Mutating a nanobody at its interface with glutaredoxin

The starting design is a nanobody (VHH) modelled against a largely helical face of a glutaredoxin from Aerococcaceae. The structures here are computed, and every judgment about binding comes from a calculated assessment of the interface, with no experiment behind it.

Target sequence: MKAILYYSDKCPDTPPFVEALKAQNIDYDSINIMASMKNLKEFLALRDQKEAFLPIKAAHQAGVPVLKWGDQFIFDLEELSDL

Starting nanobody: QVQLVESGGGLVQPGGSLRLSCAASGRDIGNLNLNWVRQPPGKGLEWVSGILGRNGTPVYADSVEGRFTIIRDNDKKMVYLQMTSLKTEDTAVYYCAKDISSLRRRLQSGSSEGQGTQVTVSS

Predicted starting complex, target first:
């Protein structure tokens, strides 16, 4: 099962998140939500549908970077070490 | 590698108050997103409240905003849910979890850890 990183190249949290992914040797595809409307709409569909984003939306956060791994959504760097 | 254990549930009358506790072990929770999630009888999981990030930003579902307060104490590794103006529809098992998806997996695995705490609001 291949993980998907949704990120913004404008977000300062992205570089340390990517470093943590590399340290864990996690195989993933990347989707830059700023690269196209298609990418943005794909991310927004997840953000609007998935229960994992309920607190994120309540806090008025964008919700990136986030690693989608099956049904898991991992927002925090320290959670990556638990994989 | 964080273990979360809920307590503080009980039987209360409508309009009553109760404070739930979530004890964390294993690591510092100061930058961890933590959430209260409840399961009403015969229903699925419902997100209730969260405390997000290092700044500890509290967030609430519409159904509990103004009545419930989430509090994090990093020194004691505790998260609390202060509940007031309780209603019968608040009756549920309450869980403390990193997120609703991780809780769902925990419950499906049959783990004895974090079995939740029962809140019953009844006349």
């Amino acid at each position: 099962m291949k993980a998907i990183l949704y990120y913004s190249d404008k977000c300062p949290d992205t570089p340390p998140f990517v470093e943590a992914l590399k340290a864990q040797n996690i195989d993933y595809d990347s989707i830059n939500i700023m690269a196209s409307m298609k990418n943005l709409k794909e991310f927004l569909a997840l953000r609007d549908q998935k229960e994992a984003f309920l607190p994120i939306k309540a806090a008025h956060q964008a919700g990136v970077p986030v690693l989608k791994w099956g049904d898991q959504f991992i927002f925090d760097l320290e959670e990556l070490s638990d994989l | 590698q964080v273990q979360l254990v809920e307590s503080g549930g009980g039987l209360v009358q409508p309009g009553g108050s109760l404070r739930l506790s979530c004890a964390a072990s294993g690591r510092d929770i100061g930058n961890l997103n933590l959430n209260w999630v409840r399961q009403p009888p015969g229903k699925g999981l419902e997100w209730v409240s969260g405390i997000l990030g290092r700044n500890g930003t509290p967030v609430y579902a519409d159904s509990v905003e103004g009545r419930f307060t989430i509090i994090r104490d990093n020194d004691k590794k505790m998260v609390y849910l202060q509940m007031t103006s309780l209603k019968t529809e608040d009756t549920a098992v309450y869980y403390c979890a990193k997120d609703i998806s991780s809780l769902r997996r925990r419950l499906q695995s049959g783990s004895s850890e974090g079995q939740g705490t029962q809140v019953t609001v009844s006349s």

Numbering runs sequentially along each chain and follows no antibody scheme. The binder's Trp47, Leu52 and Val59 cover a nonpolar patch formed by target Leu54, Pro55, Ala58 and Ala59. Binder Ile100 and Arg104 meet target Glu51, and binder Arg105 rests on target Gln72. Along an acidic stretch, binder Arg27 and Asn31 engage target Glu78, while binder Lys98 pairs with target Asp82. Each trial mutates the best design so far, called the reference, and is compared with it.

Trial 1 makes N31G and N55R. Binder Asn31 hydrogen-bonds to target Glu78, while Asn55 has no stable contact. Predicted affinity increases, and both mutations enter the reference. Gly31 bonds to Glu78 through its backbone, and binder Arg54 gains a salt bridge to the same glutamate. Arg55 finds no partner. Glycine may let the loop settle, or added positive charge may suit the acidic surface; the trial cannot separate the two.

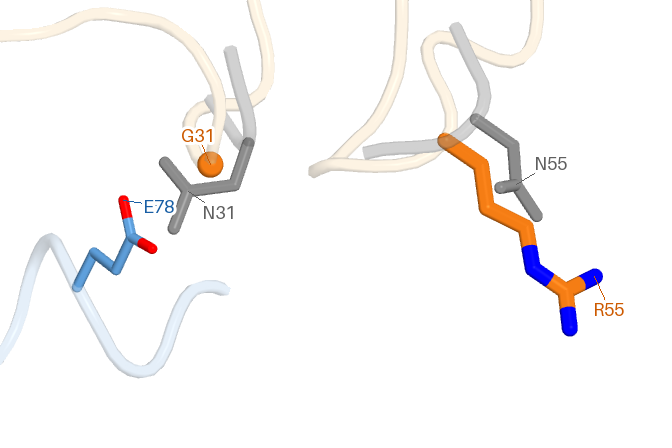
N31G and N55R are shown with target Glu78, with old side chains in gray, new ones in orange and target residues in blue. The close-ups each come from a single predicted structure, whose polar contacts are dashed; the text follows the consensus of the predictions, so the two can differ.

Trial 2 combines L32G and D99R. Binder Leu32 lies against target Glu79, and Asp99 grazes target Phe73. Predicted binding is greatly reduced, and the nanobody can no longer be placed reliably. Lost leucine packing or a poorly accommodated arginine could be responsible.

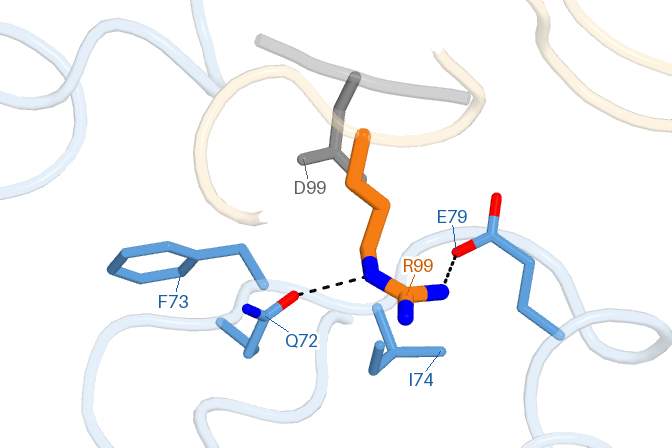
D99R is shown with target Gln72, Phe73, Ile74 and Glu79.

Trial 3 tests G31R and K98N. Binder Gly31 has its backbone bond to target Glu78, and Lys98 now forms a salt bridge with target Glu79. The pair is predicted to impair binding. Arg31 rests against Glu78, but Asn98 makes no lasting contact, suggesting that the new packing does not repay the lost charge pair.

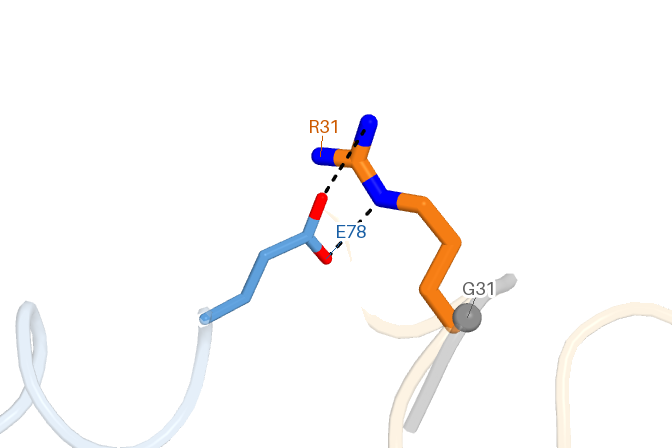
G31R is shown with target Glu78.

Trial 4 introduces G31P and D99R, replacing the glycine bonded to target Glu78 and the aspartate beside target Phe73. Predicted affinity decreases sharply, with no dependable model of the complex. Proline restricts the backbone and lacks an amide hydrogen to donate. D99R is also suspect, since trial 2 shares it, but it is never tested alone.

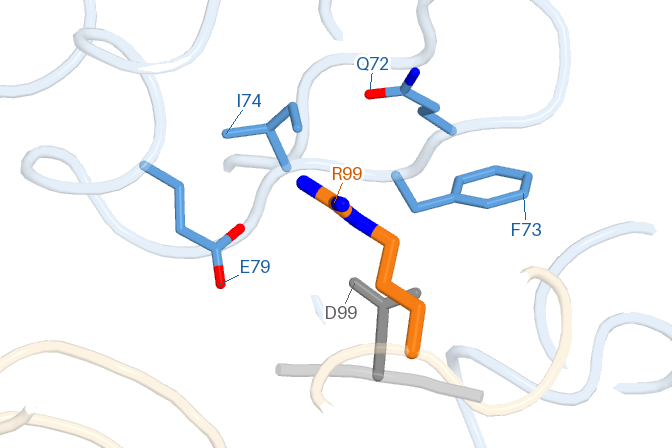
D99R appears with target Gln72, Phe73, Ile74 and Glu79.

Trial 5 makes D28N and N33L. Binder Asp28 sits near the like charge of target Glu78, and Asn33 has a backbone hydrogen bond with target Asp76. The variant is far inferior by the score, and its placement is uncertain. Removing a repulsion should help, so the likelier cause is a nonpolar leucine disturbing the loop beside Asp76.

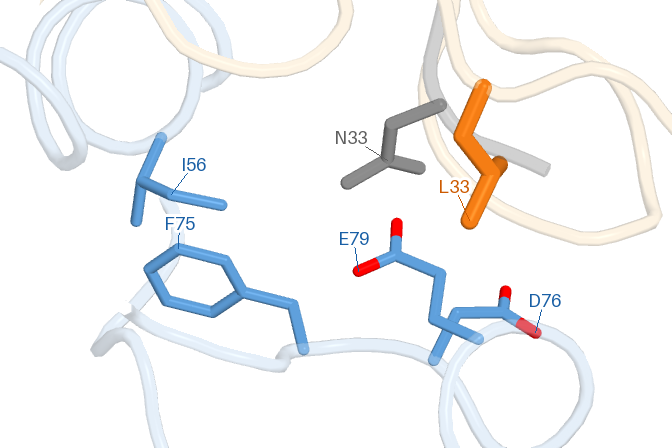
N33L is shown with target Ile56, Phe75, Asp76 and Glu79.

Trial 6 applies L32D and N33P to the neighbors that touch target Glu79 and Asp76, respectively. Predicted binding is much reduced, and no clear binding mode emerges. Aspartate probably meets repulsion from the acidic surface, while proline may disrupt the backbone hydrogen bond.

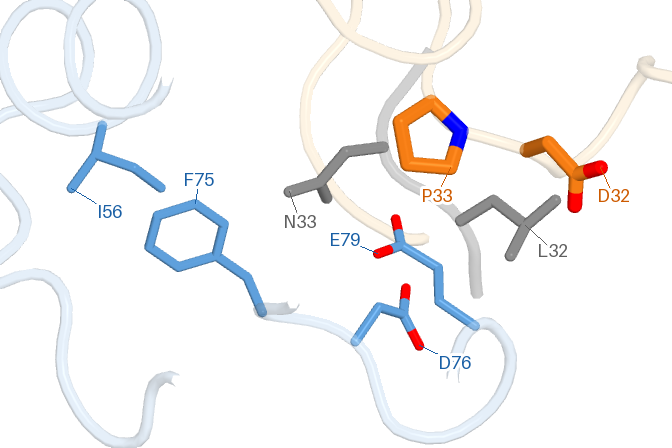
L32D and N33P are shown with target Ile56, Phe75, Asp76 and Glu79.

Trial 7 pairs L32W with L52R. Binder Leu32 contacts target Glu79, and binder Leu52 covers target Pro55. These mutations are predicted to impair binding severely, leaving no trustworthy arrangement to inspect. Both enlarge a side chain that is already packed, so crowding is plausible, and arginine also brings charge to a nonpolar patch.

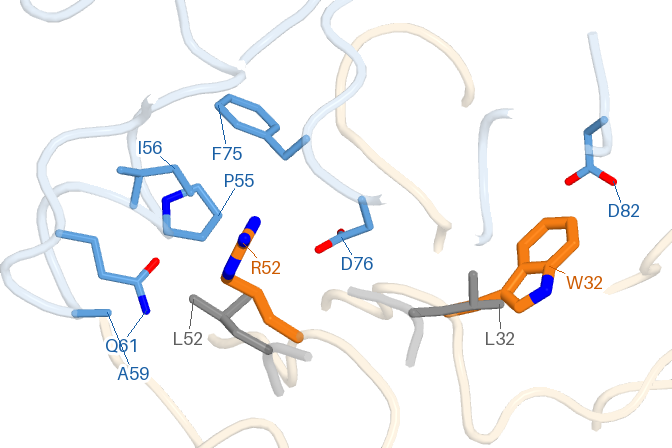
L52R and L32W are shown with target residues including Pro55, Ile56, Phe75 and Asp76.

Trial 8 combines G31R and R105Q. Binder Gly31 bonds to target Glu78, while Arg105 only brushes target Asp71 and Gln72. Predicted affinity decreases. Arg31 forms a salt bridge with Glu78, and Gln105 hydrogen-bonds to Gln72. However, binder Arg54 loses its bridge to Glu78, and binder Lys98 switches from target Glu79 to Asp82. The new contacts seem to come at the expense of existing ones.

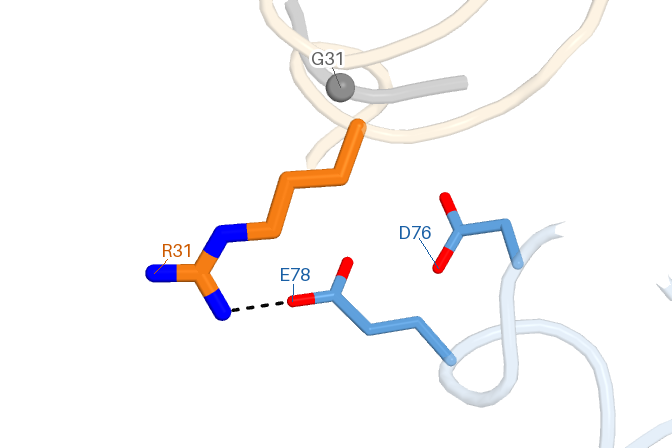
G31R is shown with target Asp76 and Glu78.

Trial 9 tests L52Y and I100R. Binder Leu52 sits on target Pro55, and binder Ile100 lies against target Glu51. The result is far inferior by the score, with no reliable docking. Although arginine could in principle pair with Glu51, either larger side chain may fit poorly where a compact hydrophobic one sat.

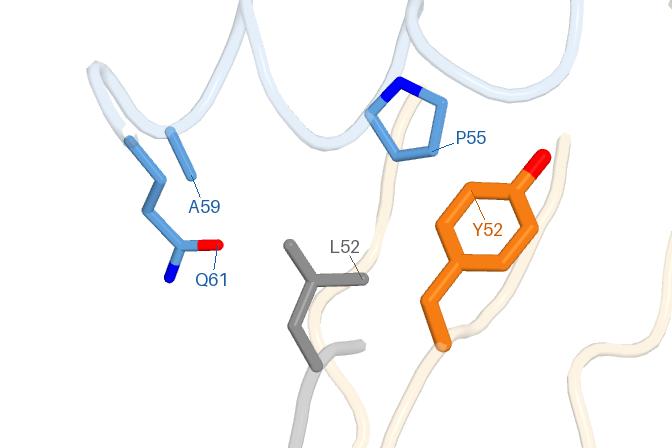
L52Y is shown with target Pro55, Ala59 and Gln61.

Trial 10 makes G31K and I100L, changing the glycine bonded to target Glu78 and the isoleucine against target Glu51. Predicted binding is greatly reduced, and the complex is too uncertain for contacts to explain why. An opposite charge and a conservative swap look harmless, but local shape may matter more at these positions.

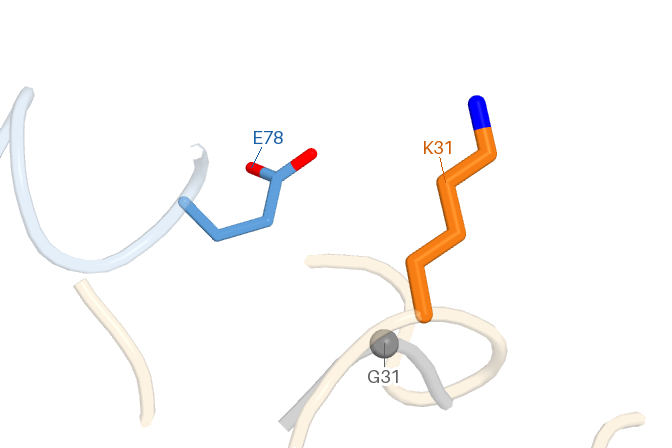
G31K is shown with target Glu78.

Trial 11 introduces D28S and S102L. Binder Asp28 still lies near the negative charge of target Glu78, and Ser102 has no stable contact. The pair is predicted to improve binding and joins the reference. Ser28 lightly touches Glu78, and Leu102 grazes target Asp71 and Gln72. Binder Arg27 and Arg54 both gain salt bridges to target Asp76, while binder Leu52 reaches target Ile56 and binder Trp47 leaves target Leu54. Relief of repulsion is a likely reason, though Leu102 may contribute.

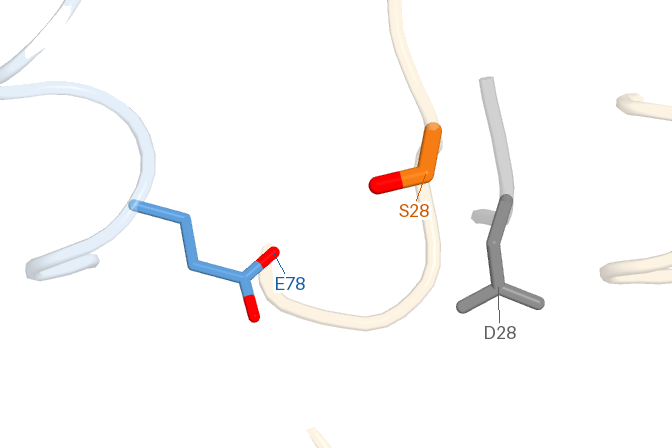
D28S is shown with target Glu78.

Trial 12 makes R54Y and R104Y. Binder Arg54 forms salt bridges with target Asp76 and Glu78, as Arg104 does with target Glu51. Predicted affinity decreases steeply. Tyr54 has no lasting contact, and Tyr104 hardly reaches Glu51. Polar links from binder Arg27, Ser101 and Arg105 also disappear. Some packing is gained elsewhere, but it apparently cannot replace the charge pairing.

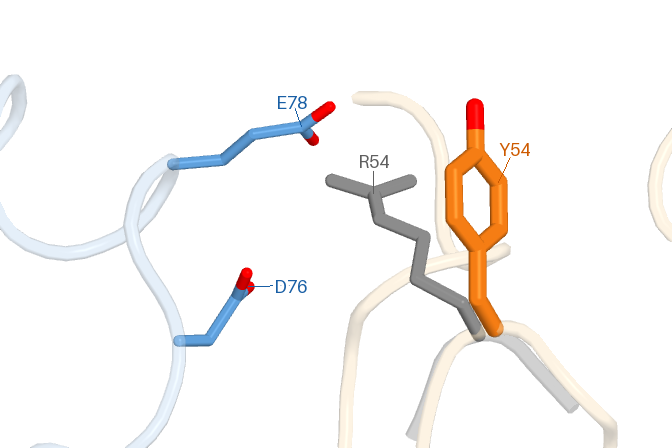
R54Y is shown with target Asp76 and Glu78.

Trial 13 combines R27T and L102T. Binder Arg27 bridges to target Asp76 and Asp82, bonds to the backbone of Glu78 and lies against Glu79; binder Leu102 skims target Asp71 and Gln72. Predicted binding is strongly reduced. Neither threonine holds a contact, and binder Leu52 and Arg54 lose target Ile56 and Asp76, respectively. Losing the reach and charge of Arg27 probably matters most.

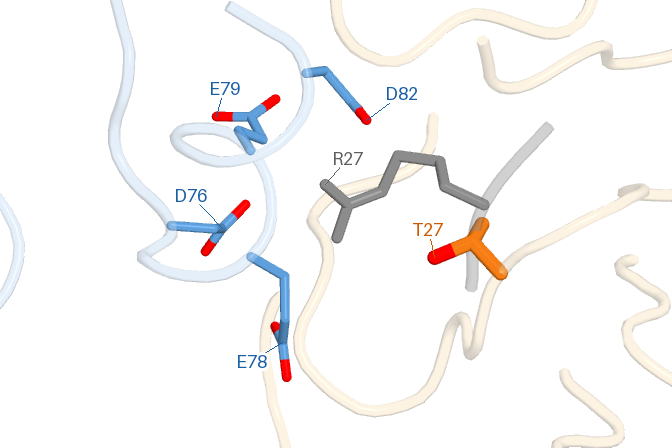
R27T is shown with target Asp76, Glu78, Glu79 and Asp82.

Trial 14 tests R27A and T57S. Binder Arg27 spans the same acidic stretch, while Thr57 lightly touches target Ala59 and Gln61. The variant is far inferior by the score and cannot be positioned with confidence. Alanine offers no charge and little reach, so this again suggests that Arg27 is an anchor, although T57S may share responsibility.

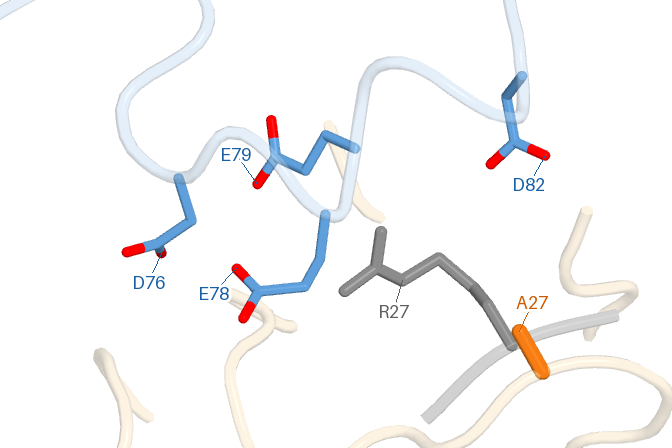
R27A is shown with target Asp76, Glu78, Glu79 and Asp82.

Trial 15 makes L52V alone, where binder Leu52 rests on target Pro55 and Ile56. Predicted affinity increases, and the variant becomes the reference. Val52 covers target Pro55 and Ala59, binder Trp47 shifts from target Ala58 to Leu54, and binder Gln1 gains a backbone hydrogen bond to target Asp82. Here the gain belongs to a single mutation, whose shorter nonpolar side chain probably fits the helix more snugly.

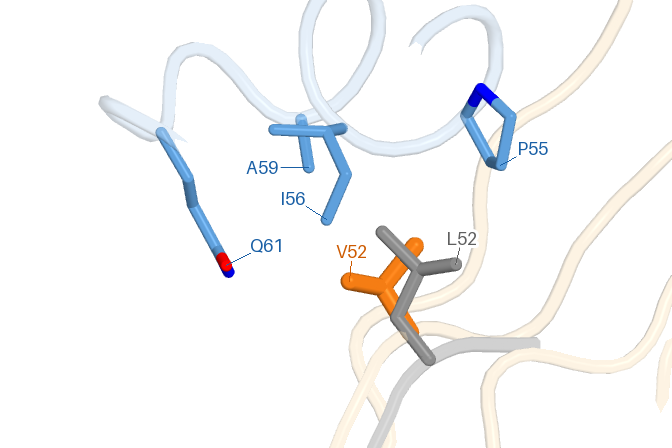
L52V is shown with target Pro55, Ile56, Ala59 and Gln61.

Trial 16 pairs L32I with S101R. Binder Leu32 contacts target Glu79, and Ser101 hydrogen-bonds to target Glu51. The mutations are predicted to impair binding greatly, and no credible complex results. Arginine may be too long for the serine's place, or isoleucine may branch too near the backbone.

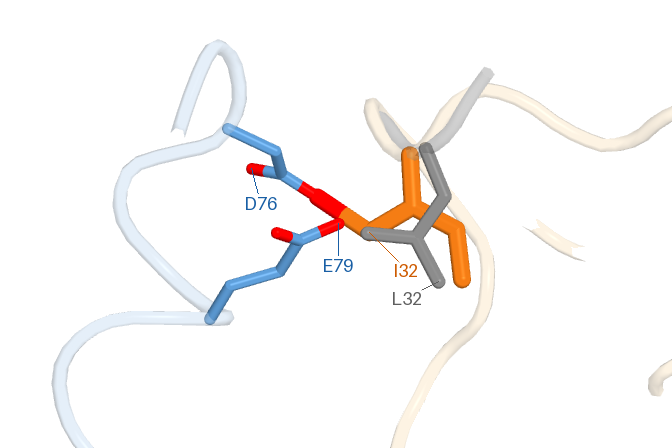
L32I is shown with target Asp76 and Glu79.

Trial 17 makes Q108E at a binder glutamine with no stable target contact. Predicted binding is essentially unchanged, and the reference is kept. Glu108 also finds no partner, so its charge is probably too remote to matter.

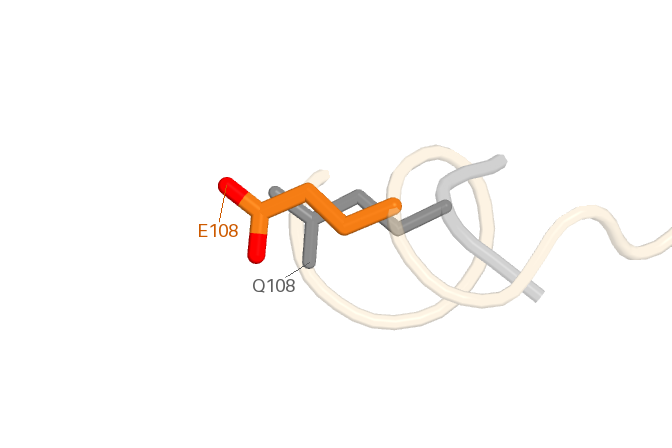
Q108E is shown, with no target residue close enough to draw.

The best design is that of trial 15, which carries D28S, N31G, L52V, N55R and S102L. It is far superior to the start by the score, and its interface is predicted with confidence.

Final nanobody: QVQLVESGGGLVQPGGSLRLSCAASGRSIGGLNLNWVRQPPGKGLEWVSGIVGRRGTPVYADSVEGRFTIIRDNDKKMVYLQMTSLKTEDTAVYYCAKDISLLRRRLQSGSSEGQGTQVTVSS

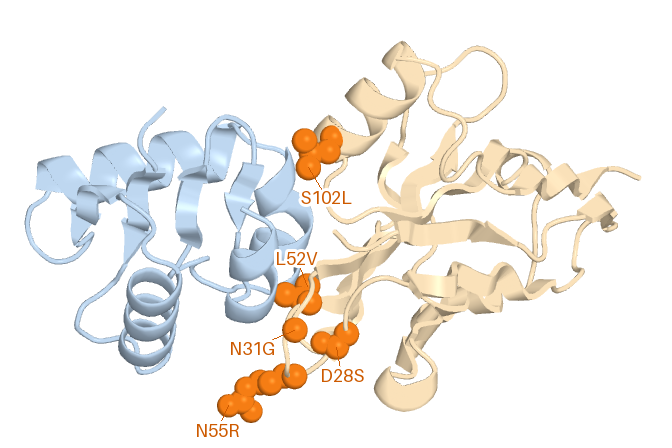
The final complex shows the target in pale blue and the binder in pale orange, with side chains that differ from the start as orange spheres.

Against this target, the predictions favor well-placed positive side chains facing the acidic residues. Binder Arg27, Arg54 and Lys98 serve the stretch of target Asp76, Glu78, Glu79 and Asp82, while binder Arg104 and Arg105 pair with target Glu51 and Asp71. The patch around target Pro55 suits nonpolar binder residues: Trp47, Val59 and a compact valine at 52. Small, neutral residues at binder positions 28 and 31 accompany predicted gains, with hydrogen bonding to target Glu78.

The predictions argue against placing negative charge beside the acidic stretch, removing the salt-bridging side chains, or enlarging binder position 52. Extra positive charge is no general remedy, since every variant with arginine or lysine at binder position 31, 52, 99, 100 or 101 has reduced predicted binding. Those results all come from paired mutations, as does the case for keeping binder Leu32, Asn33, Asp99, Ile100 and Ser101. With that limit, the predictions favor preserving the shape of these loop residues and avoiding proline at binder positions 31 and 33.